Biochemist: The target is a ubiquitin-like domain-containing protein from Actinomycetes: MSNAPDQQSEPGKPDQPGSTLEVTVLSPRHPDPVPFSFPNAMTVGEAAQIVADAFGYAPGTPTFKNAAGEVLDRGKPLRGEHVRDGDVLEFVDVGGGV

The starting nanobody, numbered sequentially along its chain, is: QVQLVESGGGSVQAGGSLRLSCAASGRTLYVLSTAWFRQAPGKERENVAVIRLSDGSAYYAESVKGRFTISRDNAKNTVYLQMNSLKPEDTAVYYCAAAFSPITSTVRESWFLYWGQGTQVTVSS

Predicted complex (target, then binder):
């Protein structure tokens, strides 16, 4: 990471609007971690829907859990939920099923 | 939901050329990389090339460098593999695959969630 506050030219600086985040997504139904890249201004719900579609989940209201086990708020930007480059997120399928 | 359809496979004599196409459809906006893999009979599937769709940056397996070129036409949602100076050891089923992260290095097969059906390439002596 670069300097304070983790700023320029490095991916995964969620404090900077317009940057992208590369995360690794775990799914209970997929044995291997899969990398995804999103704008950090994208909402958690939008990103989770992209992941749901990519894994072939049925429509629903998906979200993620972070490494601490906290369920992220679908309505907030990824940066607003403090998602950082390199984070591991667990996919959570709510309401739609697989 | 992304559908990938390969075309352009066939039979050719050693030293010849083929061009494979991978047409993507469906929800392609978040597909950020496309790769070609191949599987010869009795062998593990291996990556041949990968392209980052935003800028066309590419990475190649050593066995194909200088002979194969991966490219893209984003307006057509299509990725190509130009295969020149073909050798019998290039005989395989070729698959295109899509990833949701920008990739320009060695890859893991599990990073690619969508795959085409494969197209056969046969290179005769």

Structural biologist: Every structure and every effect on binding here is a computational prediction, not a measurement.

Biochemist: In the binder's CDR3, S110 rests against target D32. Is the S110D variant a poorer binder than the starting design?

Structural biologist: Yes, it is predicted to be far poorer, and it cannot be placed reliably on the target. The new carboxylate probably repels that of target D32. Serine stays.

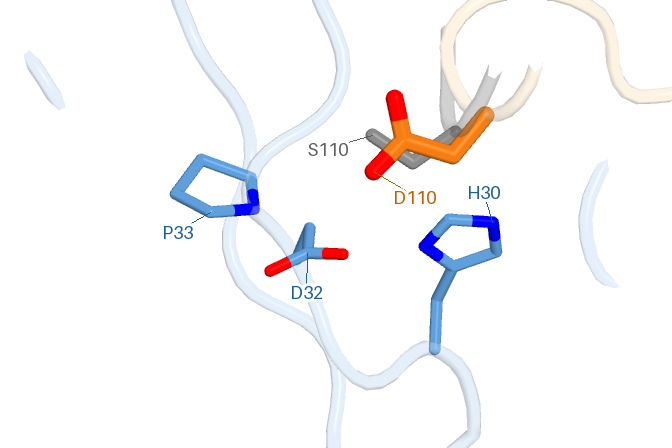
S110D is shown near target H30, D32 and P33, with the old side chain gray, the new one orange and target residues blue. Throughout, dashed lines are the polar contacts of just the one model drawn; the text counts only contacts that most of the models share.

Biochemist: Binder L32 grazes target S37. Binder F100 touches target F36, I50 and A54 and shares a backbone hydrogen bond with S37, while binder S101 hydrogen-bonds to target E22 and meets P35 and F36. How would you describe the impact of L32R, F100W and S101A together?

Structural biologist: Positive, by prediction, making this the best design so far. The binder shifts, and its R32 hydrogen-bonds to the backbone of target S37. W100 keeps the backbone bond and its contacts with target F36 and A54, and A101 stays against target P35 and F36 without the E22 bond. A broader ring and a nonpolar neighbour may suit this hydrophobic patch, but no single replacement can take the credit.

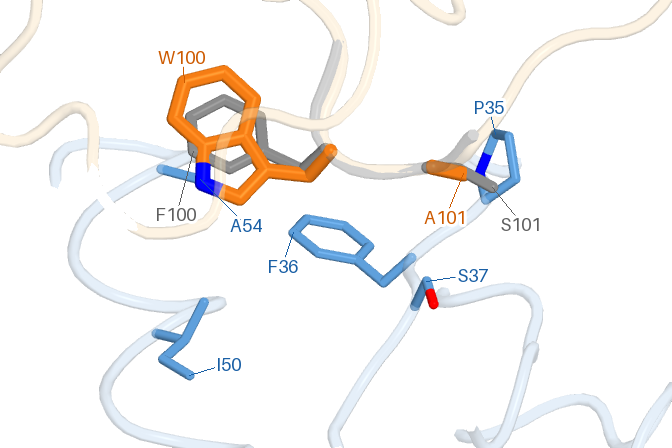
F100W and S101A are shown near target P35, F36, S37 and A54, with the old binder laid onto the new pose.

Biochemist: In that design, Y30 in CDR1 lies against target P39, M42 and I50. Which direction does binding move with Y30L?

Structural biologist: Sharply downward in the prediction. Leucine reaches only I50, and the binder moves, losing its R27 salt bridge to target D53, its R32 hydrogen bond and its W100 contact with target A54, though S110 gains a bond to target D32. The cost may lie in that wider rearrangement.

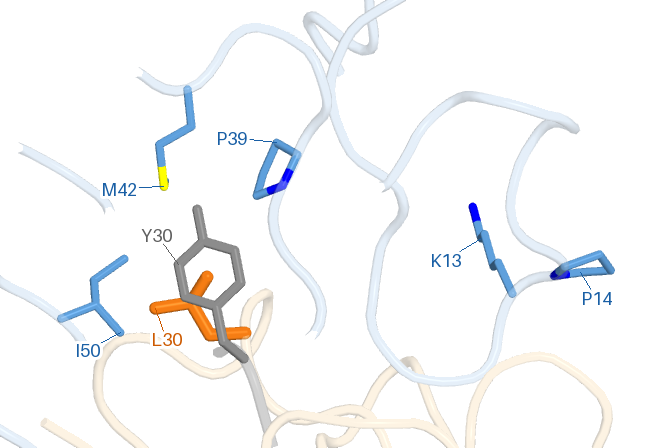
Y30L is shown near target P39, M42 and I50.

Biochemist: In the best design so far, binder S110 touches target D32 and bonds through its backbone to target H30. Does S110T help, hurt or do neither?

Structural biologist: It is predicted to be neutral, so serine stays. Threonine remains against D32 and hydrogen-bonds to it instead of H30. Keeping a small hydroxyl-bearing side chain beside that acid probably explains the tolerance.

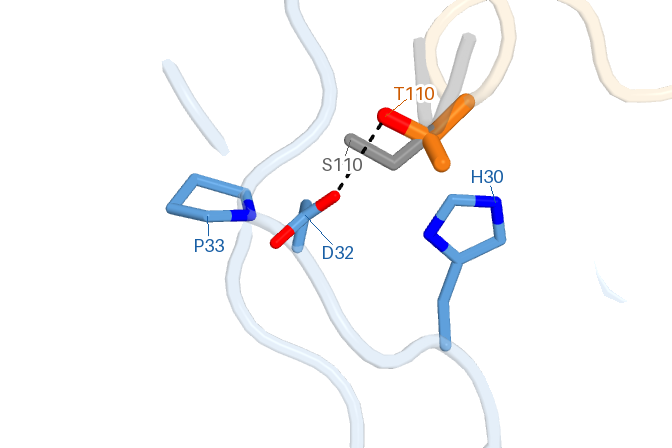
S110T is shown near target H30, D32 and P33.

Biochemist: Binder R32 bonds to the backbone of target S37, binder L53 has no stable partner on the target, and binder P102 touches target E22. Would you expect R32P, L53P and P102K together to help engagement?

Structural biologist: No, they are expected to hinder it severely. K102 still touches target E22, but neither proline makes a lasting contact. The shifted binder gains some contacts and loses others, including the salt bridge to target D53. Proline restricts the backbone and may distort CDR1 or CDR2, though the three effects cannot be separated.

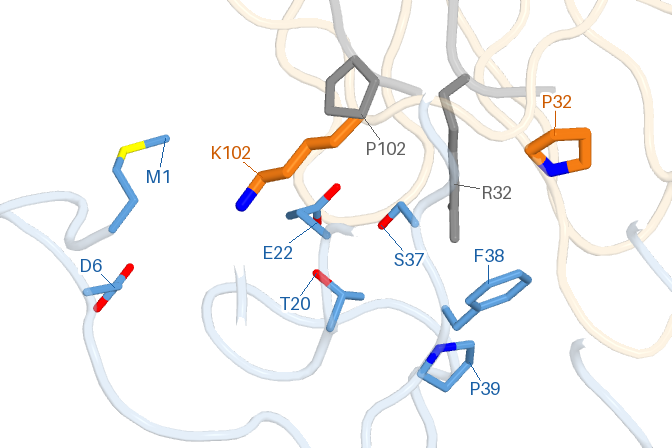
P102K and R32P are shown near target T20, E22, S37 and P39.

Biochemist: Binder W100 sits against target F36 and A54 and pairs with the S37 backbone. Is the W100V variant a poorer binder than the best design so far?

Structural biologist: Yes, poorer as modelled. Valine keeps F36 and the backbone bond but misses A54. The binder repositions and loses its R32 bond, while gains such as a salt bridge from R108 to target D32 do not compensate. Valine is probably too small to cover the patch.

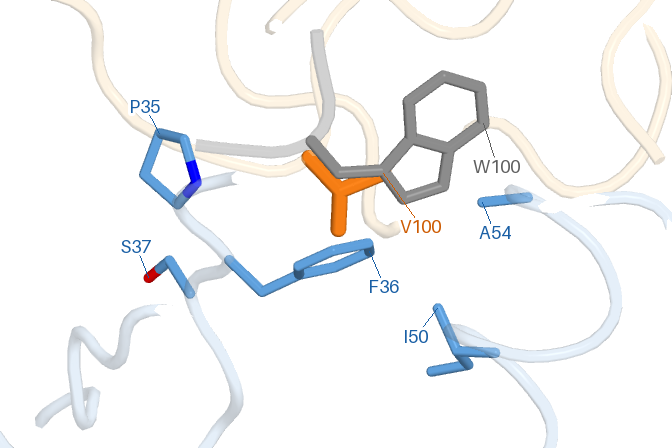
W100V is shown near target F36, S37, I50 and A54.

Biochemist: Binder R32 bonds to target S37, while L53 and S54 in CDR2 make no consistent contact. What is the impact of R32G, L53P and S54A together?

Structural biologist: Strongly negative in the prediction, with no dependable binding arrangement. A flexible glycine and a rigid proline could both alter loop shape, but I cannot single out either.

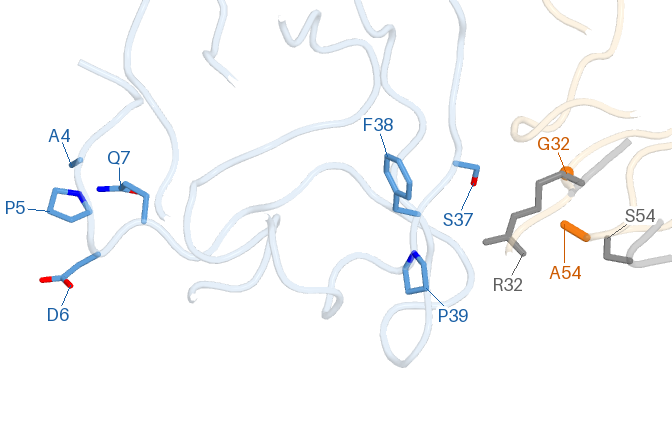
R32G and S54A are shown near target D6, Q7, S37 and P39.

Biochemist: Binder D55, also in CDR2, has no regular contact with the target. Which way does binding move with D55K?

Structural biologist: Nowhere; predicted binding stays about flat, and aspartate is retained. Lysine finds no partner either, although binder S110 picks up a hydrogen bond to target D32. The position seems too peripheral for reversing its charge to matter.

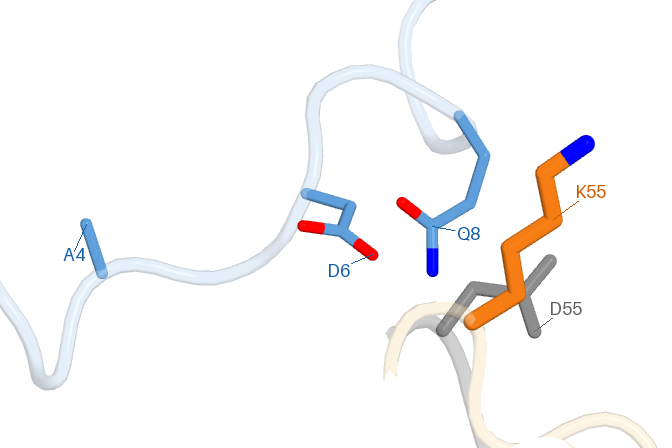
D55K is shown near target A4, D6 and Q8.

Biochemist: Back at binder W100, which spans target F36 and A54, how do you rate W100I: helpful, harmful or neutral?

Structural biologist: Harmful, by prediction. Like valine, isoleucine keeps target F36 and the S37 backbone bond but loses A54. The binder moves, making new contacts through S110 and L113 while its R32 and Y114 lose their hydrogen bonds. A branched aliphatic chain apparently cannot substitute for the broad ring.

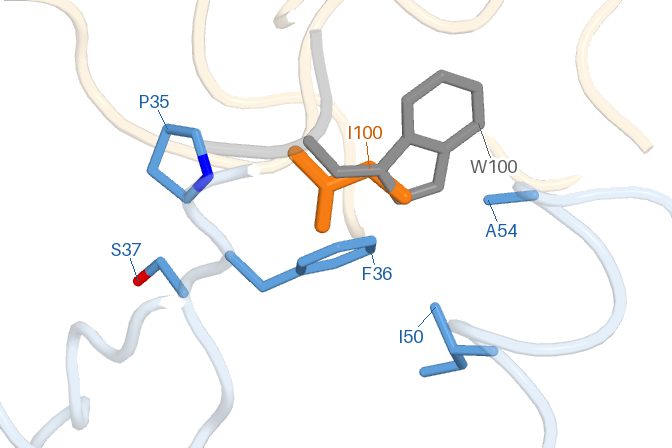
W100I is shown near target F36, S37, I50 and A54.

Biochemist: Binder L53 has no firm contact, P102 touches target E22, and W111 rests on target P35. Should L53H, P102K and W111M together help the binder engage?

Structural biologist: No, they are predicted to hinder it greatly, leaving no trustworthy placement. Aromatic rings stack well on proline, so losing the tryptophan is a plausible cause, but the other replacements may contribute.

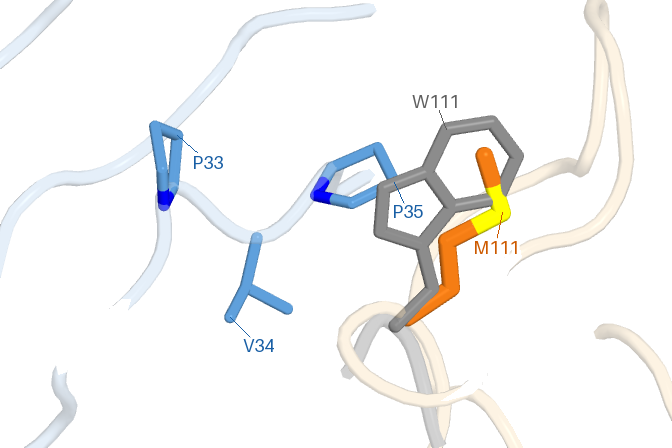
W111M is shown near target P33, V34 and P35, with the variant laid onto the earlier design's pose.

Biochemist: T104 in CDR3 makes no persistent contact with the target. Is the T104G variant a poorer binder than the best design so far?

Structural biologist: No, it is predicted to be a better one, and it is carried forward. The binder shifts, but glycine makes no stable contact either, so contacts do not explain the gain. Perhaps its backbone freedom lets the loop settle with less strain.

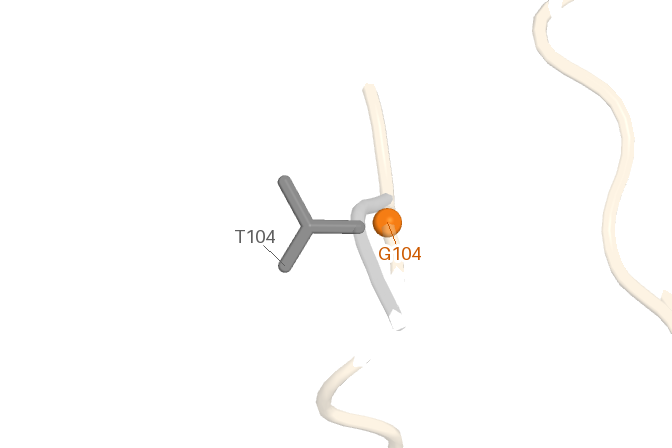
T104G is shown with no target residue close enough to be drawn.

Biochemist: Nearby, binder P102 lies against target E22. How would you describe the impact of P102E?

Structural biologist: Positive in the prediction, and this becomes the best design so far. E102 gives up the E22 contact and hydrogen-bonds through its backbone to target S37. Proline is rigid and lacks an amide hydrogen, so the gain may owe more to freeing the backbone than to adding a charge.

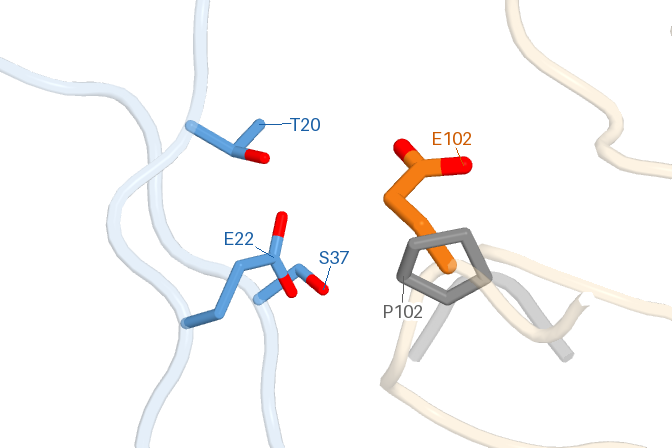
P102E is shown near target T20, E22 and S37.

Biochemist: Y114 in CDR3 touches target A54 and hydrogen-bonds to its backbone. Which direction does binding take with Y114G?

Structural biologist: Computed binding stays roughly level, so tyrosine remains. Glycine loses both interactions and the binder adjusts its position. That suggests those contacts are dispensable, or that flexibility offsets their loss.

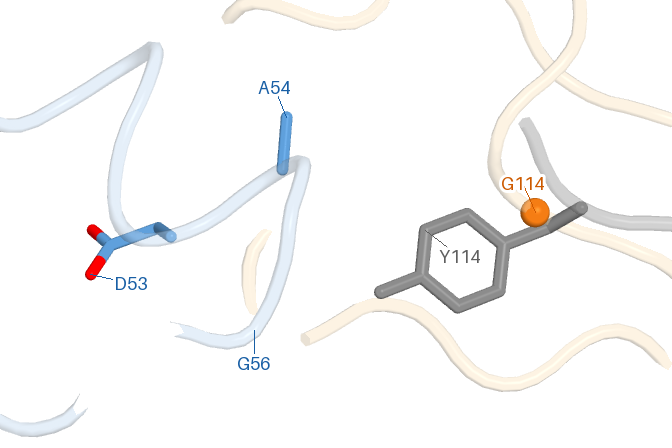
Y114G is shown near target D53, A54 and G56.

Biochemist: Binder S110 still sits against target D32. Does S110V help, hurt or make no difference?

Structural biologist: It is predicted to hurt badly. Valine touches D32 and makes a backbone bond to target H30. In the shifted binder, R108 gains a salt bridge to target D32 and Y114 loses its hydrogen bond. Threonine, of similar shape, is tolerated in an earlier design, so this site probably prefers a neutral hydroxyl to a methyl or a carboxylate.

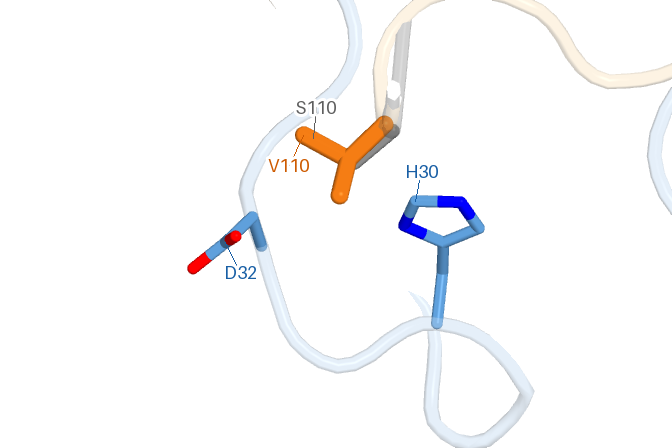
S110V is shown near target H30 and D32, with the old binder laid onto the new pose.

Biochemist: With G104 and E102 in place, binder Y30 touches target M42 and I50. Would you expect Y30L to help in this setting?

Structural biologist: No, it is again expected to hinder engagement severely. Leucine retains only I50, and the binder moves. The repeated result suggests that leucine fits poorly here with either version of CDR3.

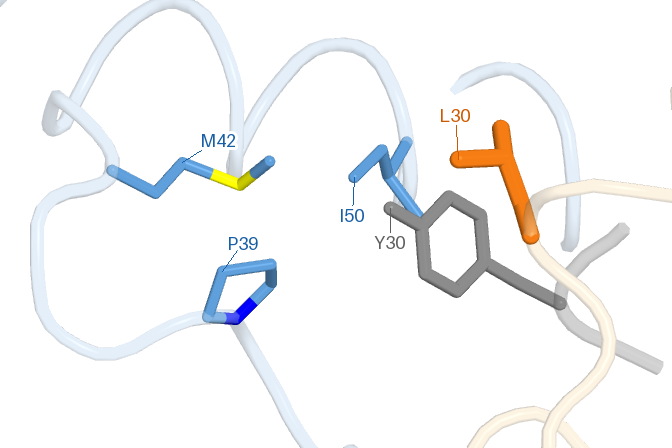
Y30L is shown beside target P39, M42 and I50.

Biochemist: Binder Y114 leans on target A54 and bonds to its backbone. Is the Y114W variant a poorer binder than the best design so far?

Structural biologist: Yes, it is predicted to be poorer. Tryptophan keeps the hydrogen bond but no longer lies snugly against A54. Since glycine gives up both without penalty, the trouble may be accommodating the larger ring.

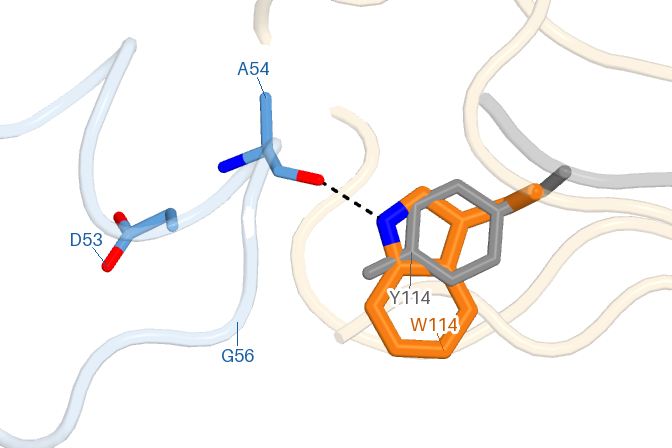
Y114W is shown near target D53, A54 and G56.

Biochemist: Binder R27 forms a salt bridge with target D53, binder W100 meets target F36, S37 and A54, and binder Y114 also holds target A54. How would you describe the impact of R27N, W100R and Y114K together?

Structural biologist: Strongly negative as modelled, with no credible position on the target. The variant removes the charge that pairs with D53 and puts charges where rings meet nonpolar surface. Either could be costly, and their shares are unknown.

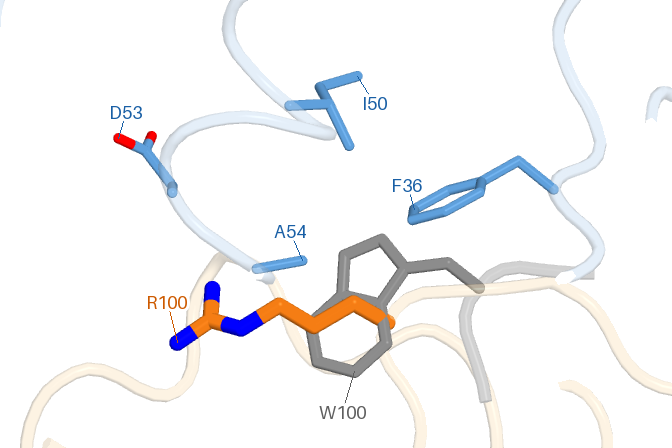
W100R is shown near target F36, I50, D53 and A54.

Biochemist: Binder Y30 lies across target M42 and I50. Which way does binding move with Y30N?

Structural biologist: Predicted binding stays about flat, and tyrosine is kept. Asparagine touches only I50, just as leucine does, so these contacts do not explain why the two fare so differently. The ring itself seems dispensable. The binder holds its position with asparagine but moves in both leucine variants, which may be the difference that matters.

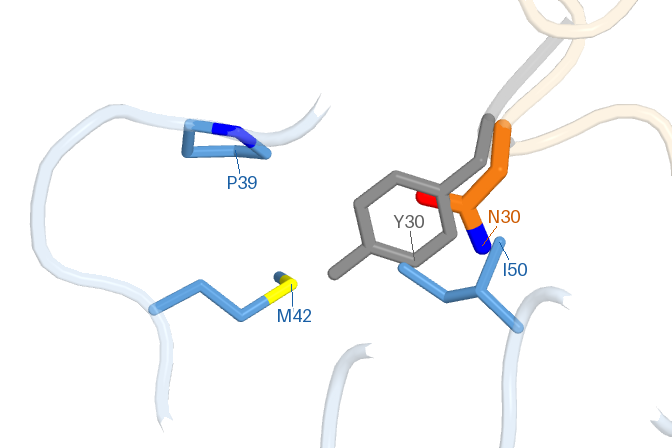
Y30N is shown near target P39, M42 and I50.

Biochemist: Y114F removes the hydroxyl from the binder tyrosine that touches target A54 and bonds to its backbone. Does it help, hurt or do neither?

Structural biologist: It hurts, by prediction, so tyrosine stays. Phenylalanine still touches A54, but the hydrogen bond goes and the binder shifts. That bond cannot be the whole story, because glycine manages without it and tryptophan does worse with it. Perhaps a ring here pays for its bulk only when it both fits closely and bonds.

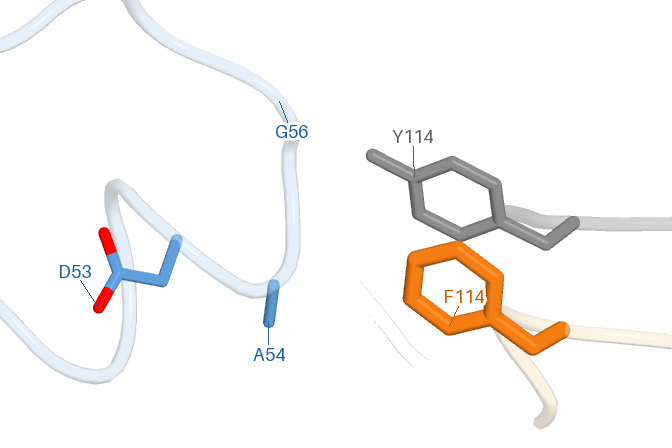
Y114F is shown near target D53, A54 and G56.

Biochemist: Which design is best overall?

Structural biologist: The one carrying L32R, F100W, S101A, P102E and T104G. It is predicted to bind far better than the starting design, and its interface is modelled with confidence. Its sequence is: QVQLVESGGGSVQAGGSLRLSCAASGRTLYVRSTAWFRQAPGKERENVAVIRLSDGSAYYAESVKGRFTISRDNAKNTVYLQMNSLKPEDTAVYYCAAAWAEIGSTVRESWFLYWGQGTQVTVSS

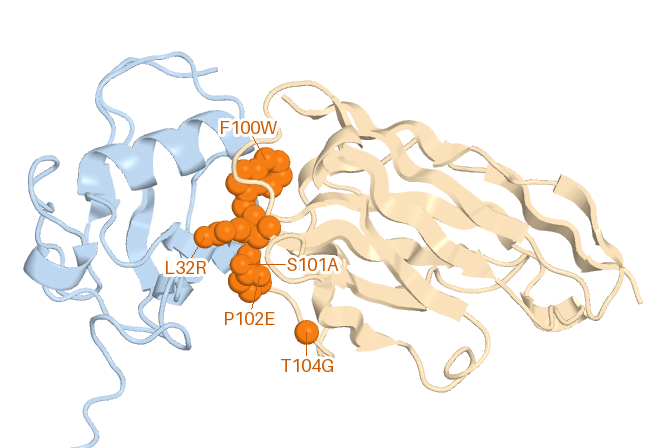
The whole final complex is shown with the target pale blue, the binder pale orange and the side chains that differ from the start as orange spheres.

Biochemist: So what does this target want from a binder?

Structural biologist: The predictions favor a CDR3 laid along the target strand from D32 to S37, with binder positions 100 and 102 bonding through their backbones to S37. They favor a broad aromatic ring at 100 that spans target F36 and the helix residue A54. Binder A101, W111 and L113 cover the neighbouring nonpolar surface, including target V34, P35 and F55, though none of the three is tested alone. In the same loop, glutamate is preferred to proline at 102 and glycine to threonine at 104, possibly for backbone freedom.

Around that core, the predictions favor serine or threonine at binder position 110, beside target D32, and the best design keeps its R27 paired with target D53. Binder position 30 accepts tyrosine or asparagine against target I50, and 114 accepts tyrosine or glycine. They disfavor leucine at 30, valine or isoleucine at 100, aspartate or valine at 110, and phenylalanine or tryptophan at 114. They also disfavor new prolines in CDR1 and CDR2 and positive charges at 100 and 114, although that evidence comes only from combined replacements.